The target was a DUF4351 domain-containing protein from Moorena, possibly a single domain of it: MPYVTSIERLARKEGIEEGILQNSRETLLEVLQVRFEDLPRELVDKINQIESVSVLKTLHRQGITIASLKEFQGWLDQLLSVEENRKLH

The starting binder was a nanobody (VHH), numbered sequentially along its chain: QVQLQESGGGLVQAGDSLRLSCAASGRTSSIIRMGWFRQAPGKEREFVAGIFRSSGLSHYADFVKGRFTISRDNVKNTVYLQMNSLKPEDTAVYYCAAALGYGSATSPSGYDYWGQGTQVTVSS

Computed backbone of the complex, before any changes:
């Protein structure tokens, strides 16, 4: 049982990190919905697949300033395509 | 599941204020946003105001024109609609609604759970 405390600490840290990531996704989606109302399900799914808080922060700034949801989706699709190729999913 | 209970409706005169409450219970952690809709006799249910869970951002139908304010109390799991400068055309049944997804924020079809409604009547 001695590693149970270490497992508990790791699980708590992972839980906190997952909570921050999920909140970042939700906050981005909420900004987009306020600006653009209906969000396509495909867009929601793509944002929920993002694993980087720093990428989500960049997307928040873009979501505030970009002229249209279609433009945002195009930029996002290009970004995600490049990231998928580099990570060798 | 989620249960919603509205309260605070009543009969008031034009120019008066009224505060509606909507208490949420059950699996409230699944709620992404809550909103208020209204329905006058013979009309379609229409969006009034909404508030998001994580950011607290709020948004309003154009007819609100700054007269209504949506807010929430996270400890009580309650959302409020402060209605000021009421007009006879605000007469309707007001419904609280909760959404678990990111469908339309301003259409009834984007909301998964509904309260029973509370009557607001504004006389001249």
């Amino acid at each position: 049982m001695p590693y149970v405390t270490s497992i508990e600490r790791l699980a708590r840290k992972e839980g906190i990190e997952e909570g921050i990531l999920q909140n970042s996704r939700e906050t981005l989606l909420e900004v987009l919905q306020v600006r653009f109302e209906d969000l396509p399900r495909e867009l929601v799914d793509k944002i929920n697949q993002i694993e980087s808080v720093s990428v989500l922060k960049t997307l928040h700034r873009q979501g505030i300033t970009i002229a249209s949801l279609k433009e945002f989706q195009g930029w996002l699709d290009q970004l995600l395509s490049v990231e998928e190729n580099r990570k060798l999913h | 599941q989620v249960q919603l209970q509205e309260s605070g409706g009543g009969l008031v005169q034009a120019g008066d204020s009224l505060r509606l409450s909507c208490a949420a219970s059950g699996r409230t952690s699944s709620i992404i946003r809550m909103g208020w809709f209204r329905q006058a006799p013979g009309k379609e249910r229409e969006f009034v105001a909404g508030i998001f869970r994580s950011s607290g951002l709020s948004h309003y139908a154009d007819f609100v024109k700054g007269r209504f304010t949506i807010s929430r109390d996270n400890v009580k799991n309650t959302v409020y609609l402060q209605m000021n400068s009421l007009k006879p055309e605000d007469t309707a049944v007001y419904y609280c609604a909760a959404a678990l997804g990111y469908g339309s924020a301003t259409s009834p079809s984007g909301y998964d759970y509904w309260g029973q409604g509370t009557q607001v009547t504004v006389s001249s």

All structures and all effects on binding were computational predictions, not measurements.

For the first candidate, with R33Y in CDR1 and Y102F in CDR3, the model expected binding to fall relative to the starting design. Neither sequence could be placed reliably on the target, so contacts offered no explanation. The starting design remained the incumbent.

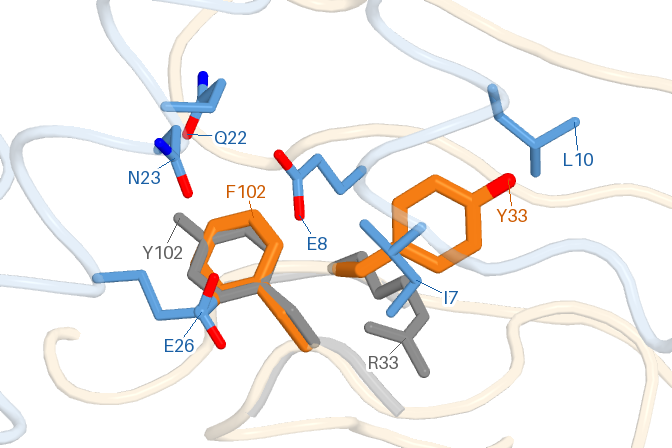
Y102F and R33Y near target Q22, N23 and E26, with the old binder laid onto the new pose; old side chains are gray, new ones orange and target residues blue. Only one of the repeated predictions is pictured each time, with dashes for its possible hydrogen bonds; some don't hold up in repeat predictions, and the text doesn't count them.

The second candidate paired Y102F with S54R in CDR2, and the predicted effect was favorable for binding. A defined pose emerged. Binder R54 formed salt bridges with target E26 and E30 and hydrogen bonds with N23 and T27, while binder F102 lay against target E26, L29, E30, Q33 and V44. Arginine's long, positive side chain can span several acidic and polar groups on a helix, which serine cannot. Because Y102F had not helped alongside R33Y, arginine was the likelier cause, though it was not tested alone. Both edits entered the incumbent.

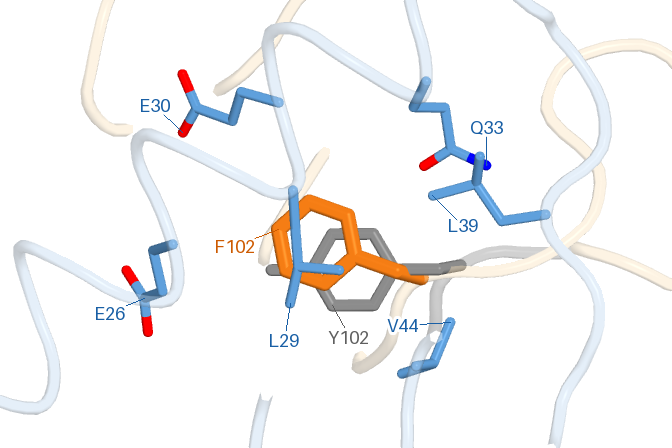
Y102F among target E26, L29, E30, Q33, L39 and V44.

L57I in CDR2, with F102P and T106D in CDR3, seemed to diminish predicted affinity sharply, and the pose became uncertain. In the incumbent, binder L57 had rested on target V34, and binder T106 had grazed target E37 and D38. Proline removed the broad ring at 102, and aspartate put a negative charge where two acidic residues had been neighbors. Either could have contributed, and the candidate was dropped.

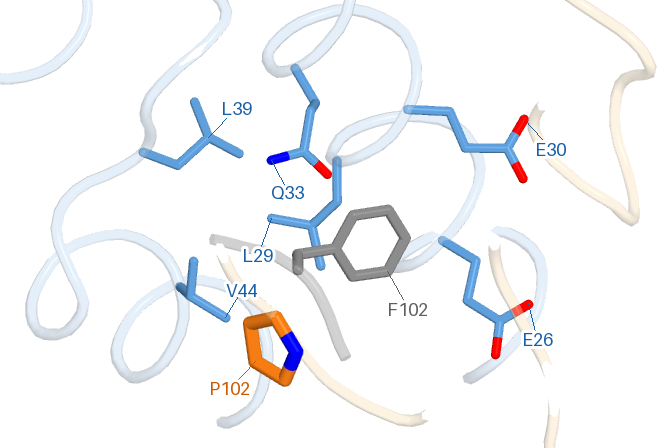
F102P near target L29, E30, Q33 and V44, with the variant laid onto the earlier design's pose.

The model suggested that I32P in CDR1 and G103L in CDR3 left affinity lower than the incumbent's. No dependable pose remained. Binder I32 had only brushed target E26, but the backbone of binder G103 had hydrogen-bonded to target Q33 and to the backbone of L39. So close an approach may leave little room for leucine, although proline could also have distorted CDR1. Neither edit was kept.

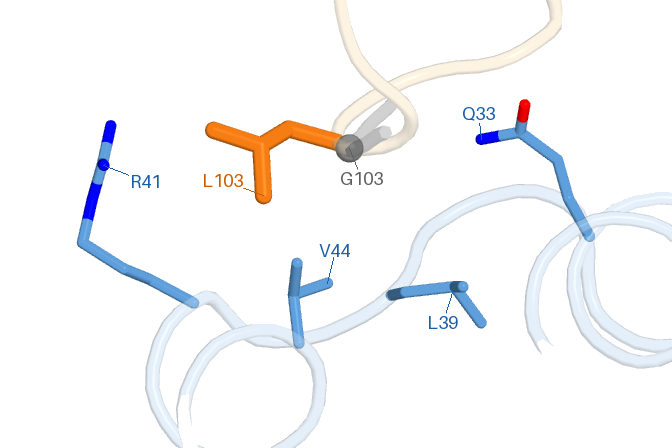
G103L beside target Q33, L39, R41 and V44.

Once L57F and G103A were made, the modelled interaction was severely undermined. The binder no longer had a settled placement. One edit enlarged the leucine that had packed on target V34, and the other added a methyl group where the binder backbone met target Q33 and L39. This candidate alone could not separate the two, and the incumbent stood.

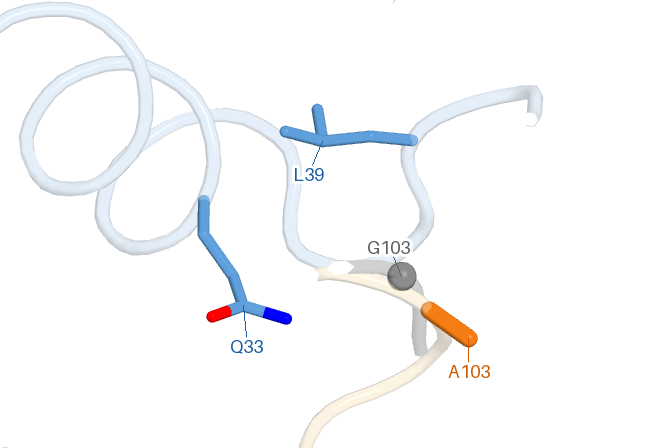
G103A beside target Q33 and L39.

For I32T, S55Y in CDR2 and T106H, the model expected binding to fall. The pose was again unresolved. Binder residues 32 and 106 had made only marginal contacts, whereas S55 had hydrogen-bonded to target E30. Tyrosine retains a hydroxyl but holds it much farther from the backbone, so it may have been unable to reproduce that bond. The three edits were discarded.

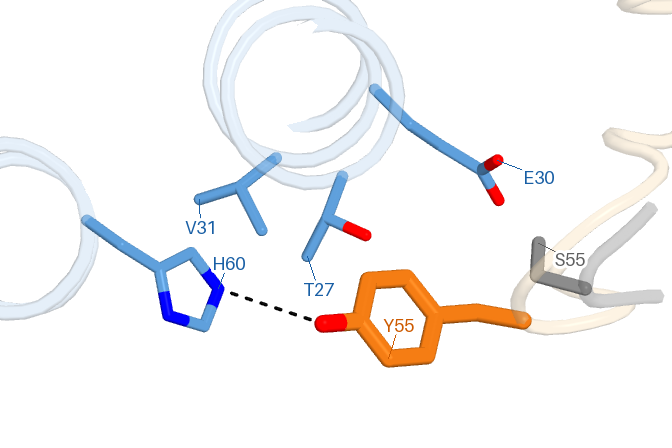
S55Y near target T27, E30, V31 and H60.

The seventh candidate combined R54P and H59W in CDR2 with G103D, and its predicted effect was strongly unfavorable for binding. It had no credible pose. Proline could supply neither arginine's salt bridges to target E26 and E30 nor its hydrogen bonds to N23 and T27. Aspartate added bulk and negative charge at the backbone contact with target Q33 and L39, while binder H59 had had no consistent contact to lose. The incumbent was retained.

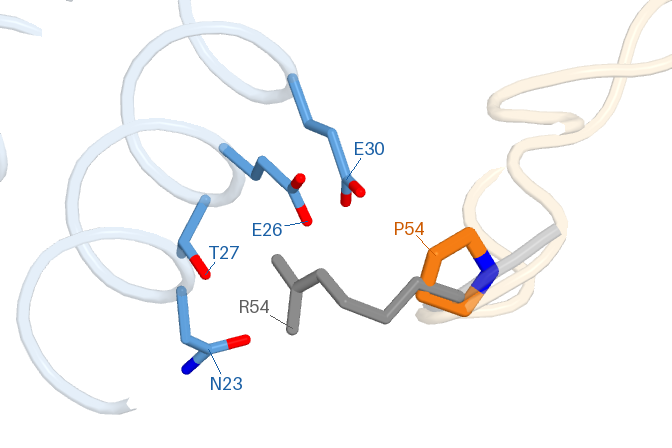
R54P facing target N23, E26, T27 and E30.

F102M and S104P, both in CDR3, seemed to diminish predicted affinity greatly, leaving the binder's position undetermined. Flexible methionine replaced the flat ring that had covered target L29, V44 and their neighbors. Proline removed the serine that had hydrogen-bonded to target D38, and may also have bent the adjacent binder backbone away from the target loop. Both edits were rejected.

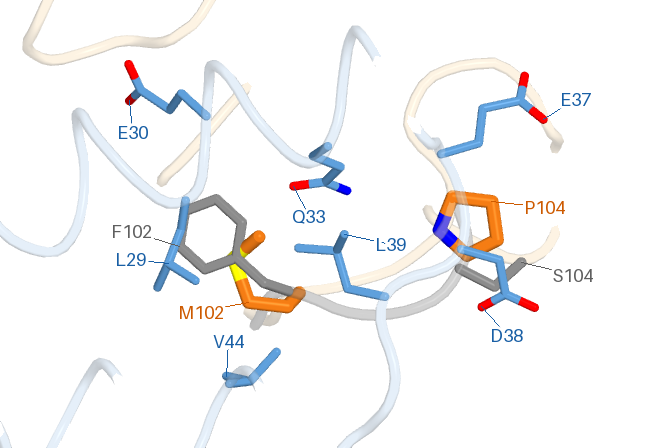
F102M and S104P near target L29, Q33, D38, L39 and V44.

The model suggested that F52Y in CDR2, R54Y and T106N left affinity lower than before. No trustworthy complex was obtained. Binder F52 had packed against target E30, Q33 and V34, where an added hydroxyl might have been hard to accommodate. Tyrosine at 54 also gave up the charge that had paired with target E26 and E30, a plausible larger cost than altering the peripheral T106. The incumbent was unchanged.

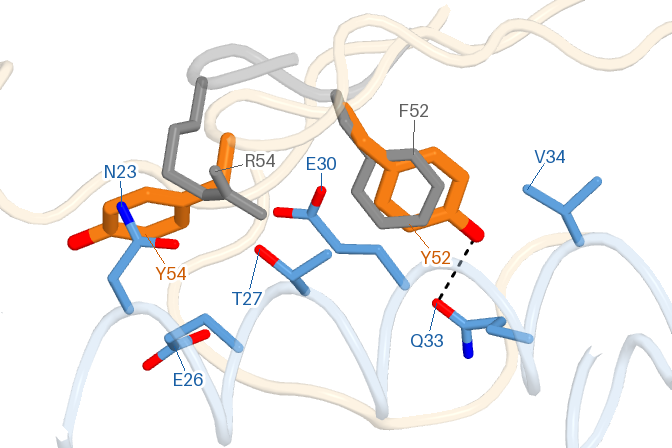
R54Y and F52Y near target N23, E26, T27, E30, Q33 and V34.

Once R33K and G103A were made, the modelled interaction was preserved at about the incumbent's level. Binder K33 hydrogen-bonded to target Q33, as arginine had. Binder A103 kept the backbone pairing with target L39, while the backbone bond to target Q33 shifted to binder F102, which stopped packing on that residue. A methyl group therefore appeared tolerable at 103, pointing to L57F as the more likely problem in the fifth candidate. With no gain, neither edit was adopted.

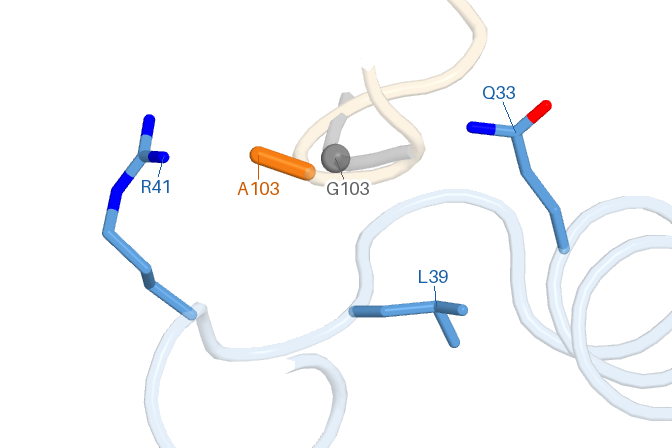
G103A beside target Q33, L39 and R41.

For F102Y and S104V, the model expected binding to hold. Binder Y102 still covered target E26, L29, E30 and V44, though no longer Q33. Binder V104 lost serine's hydrogen bond to target D38 and made only glancing contact with Q33, D38 and L39. That bond thus seemed dispensable, and the ring at 102 seemed to matter more than the presence or absence of its hydroxyl. The incumbent stayed in place.

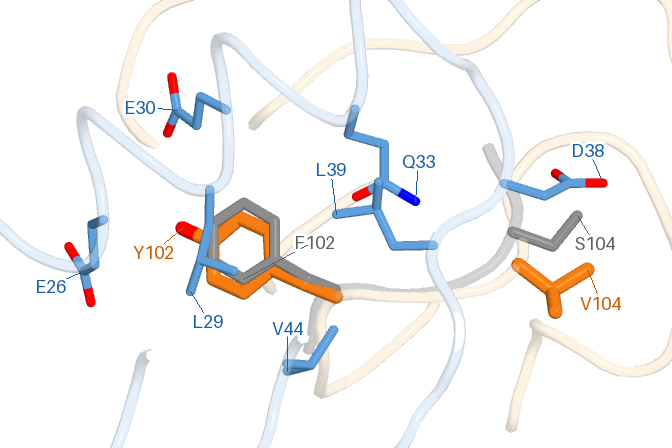
F102Y and S104V near target E26, L29, E30, D38 and V44.

The twelfth candidate carried R33Y with A105S in CDR3, and the predicted effect was favorable for binding. Binder S105 kept alanine's backbone pairing with target E37 and exchanged its packing contacts for a hydrogen bond to target Q33. Binder Y33 only grazed target Q33, to which arginine had hydrogen-bonded, so serine may have taken over that role. Elsewhere, binder R54 gained packing on target E26 and binder L57 on target E30, while F102 lost its packing on target Q33. Both edits were carried forward, including R33Y, which had accompanied a decline in the starting background.

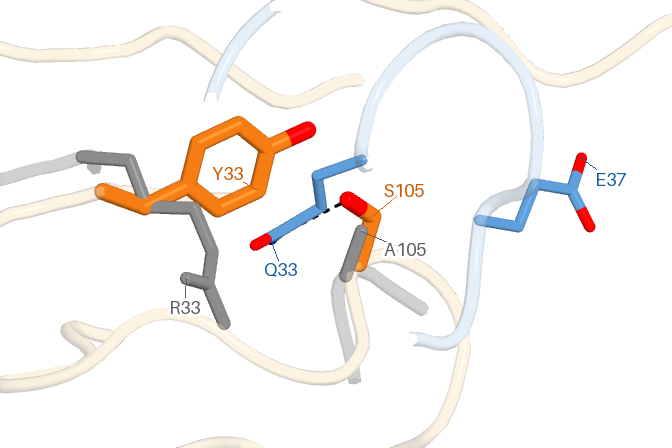
A105S and R33Y beside target Q33 and E37.

G103Y and S105H seemed to diminish predicted affinity markedly, and the pose could no longer be established. Both edits put rings where small binder residues had paired backbone to backbone with the target loop, G103 with L39 and S105 with E37. Both small residues had also hydrogen-bonded to target Q33. Crowding of this close contact was a reasonable explanation, and the candidate was set aside.

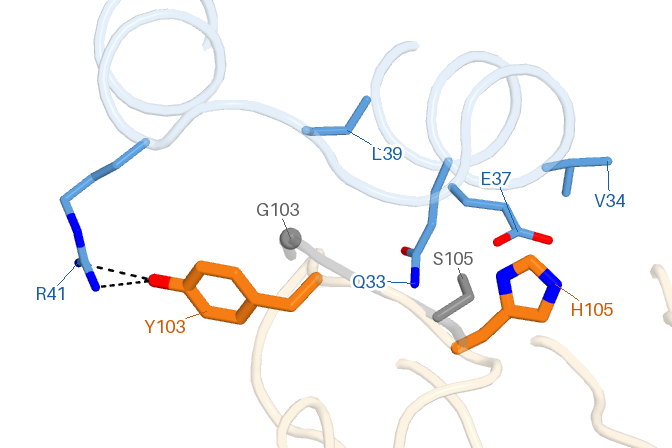
G103Y and S105H near target Q33, V34, E37, L39 and R41.

The model suggested that F102W and S105Y left affinity far lower than before. The candidate lacked a reliable pose. Tryptophan may have been too large for the patch of target E26, L29, E30 and V44, which had accepted phenylalanine and tyrosine. Alternatively, a ring at binder position 105 may again have obstructed the pairing with target E37. The incumbent was kept.

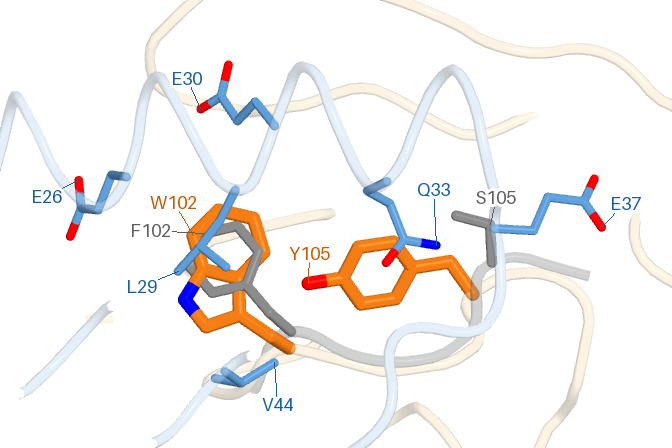
F102W and S105Y near target L29, E30, Q33, E37 and V44.

Once M34V in CDR1, F52I in CDR2 and G101S in CDR3 were made, the modelled interaction was strengthened. Binder I52 packed on target E30, Q33 and V34, as phenylalanine had, and binder positions 34 and 101 had no persistent target contact before or after. New packing appeared nearby: binder Y33 on target Q33, L57 on target V31 and H59 on target V34. Binder R54 and F102 lost their packing on target E26, and S105 its hydrogen bond to target Q33. The smaller isoleucine may have let its neighbors settle onto the helix, but indirect effects of the other two edits could not be excluded. All three joined the incumbent.

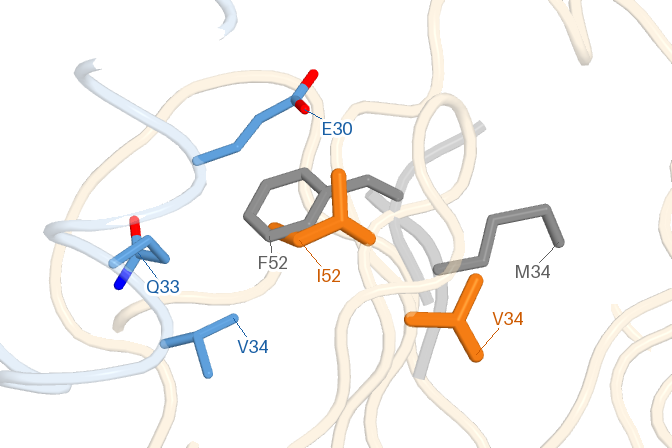
F52I and M34V in the binder, shown with target E30, Q33 and V34.

For Y33H and R54K, the model expected binding to fall. Binder K54 kept a salt bridge with target E26 but lost the salt bridge and packing with E30 and the hydrogen bonds to N23 and T27. Binder H33 made only slight contact with target Q33, where tyrosine had packed, and binder L57 lost target V31. Positive charge alone appeared insufficient at 54, probably because lysine's single amino group cannot engage as many partners as arginine's guanidinium. Neither edit was retained.

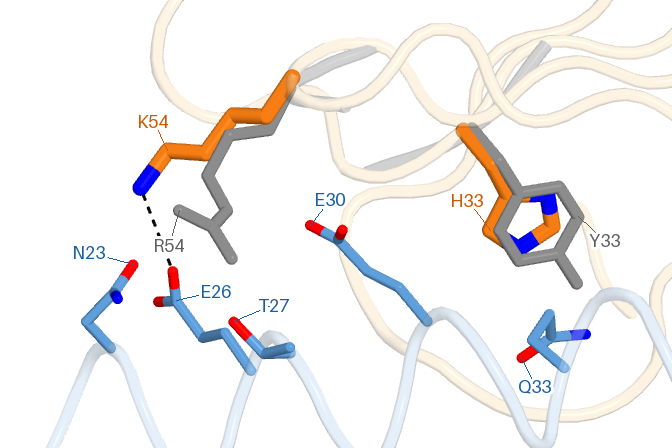
R54K and Y33H near target N23, E26, T27, E30 and Q33.

The best design overall was the fifteenth candidate, carrying R33Y, M34V, F52I, S54R, G101S, Y102F and A105S. Its predicted binding was far better than that of the start, although its interface was modelled with only moderate confidence.

Its sequence was: QVQLQESGGGLVQAGDSLRLSCAASGRTSSIIYVGWFRQAPGKEREFVAGIIRRSGLSHYADFVKGRFTISRDNVKNTVYLQMNSLKPEDTAVYYCAAALSFGSSTSPSGYDYWGQGTQVTVSS

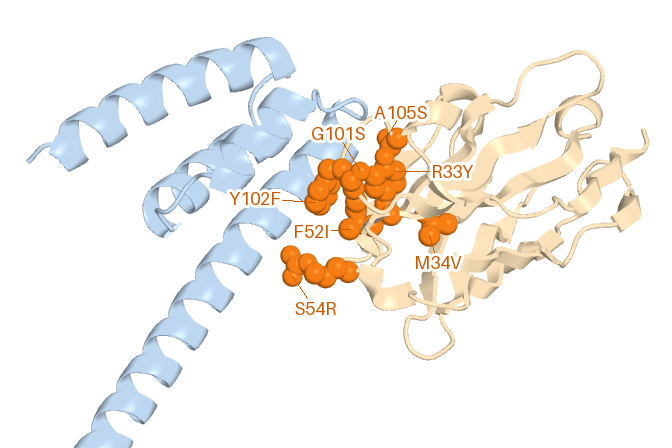
The whole final complex, with the target pale blue, the binder pale orange and side chains that differ from the start as orange spheres.

Against the target helix, the predictions favored arginine at binder position 54, reaching target N23, E26, T27 and E30, supported by S55 bonding to E30. They favored a six-membered aromatic ring at binder position 102, over target L29, E30 and V44. Binder I52 and L57 supplied nonpolar packing across target E30, V31, Q33 and V34, flanked by binder Y33 on target Q33 and binder H59 on target V34 and E37.

Along the target loop from E37 to L39, the predictions favored backbone pairing through small binder residues: glycine or alanine at 103, and serine or alanine at 105. Position 104 accepted serine or valine. They disfavored bulky residues at 103 and 105, prolines in the contacting loops, and replacement of R54, even by lysine. Tested substitutions at 55, 57 and 106 also appeared only in poorer candidates. Since every candidate combined edits, these preferences remained inferences about individual positions.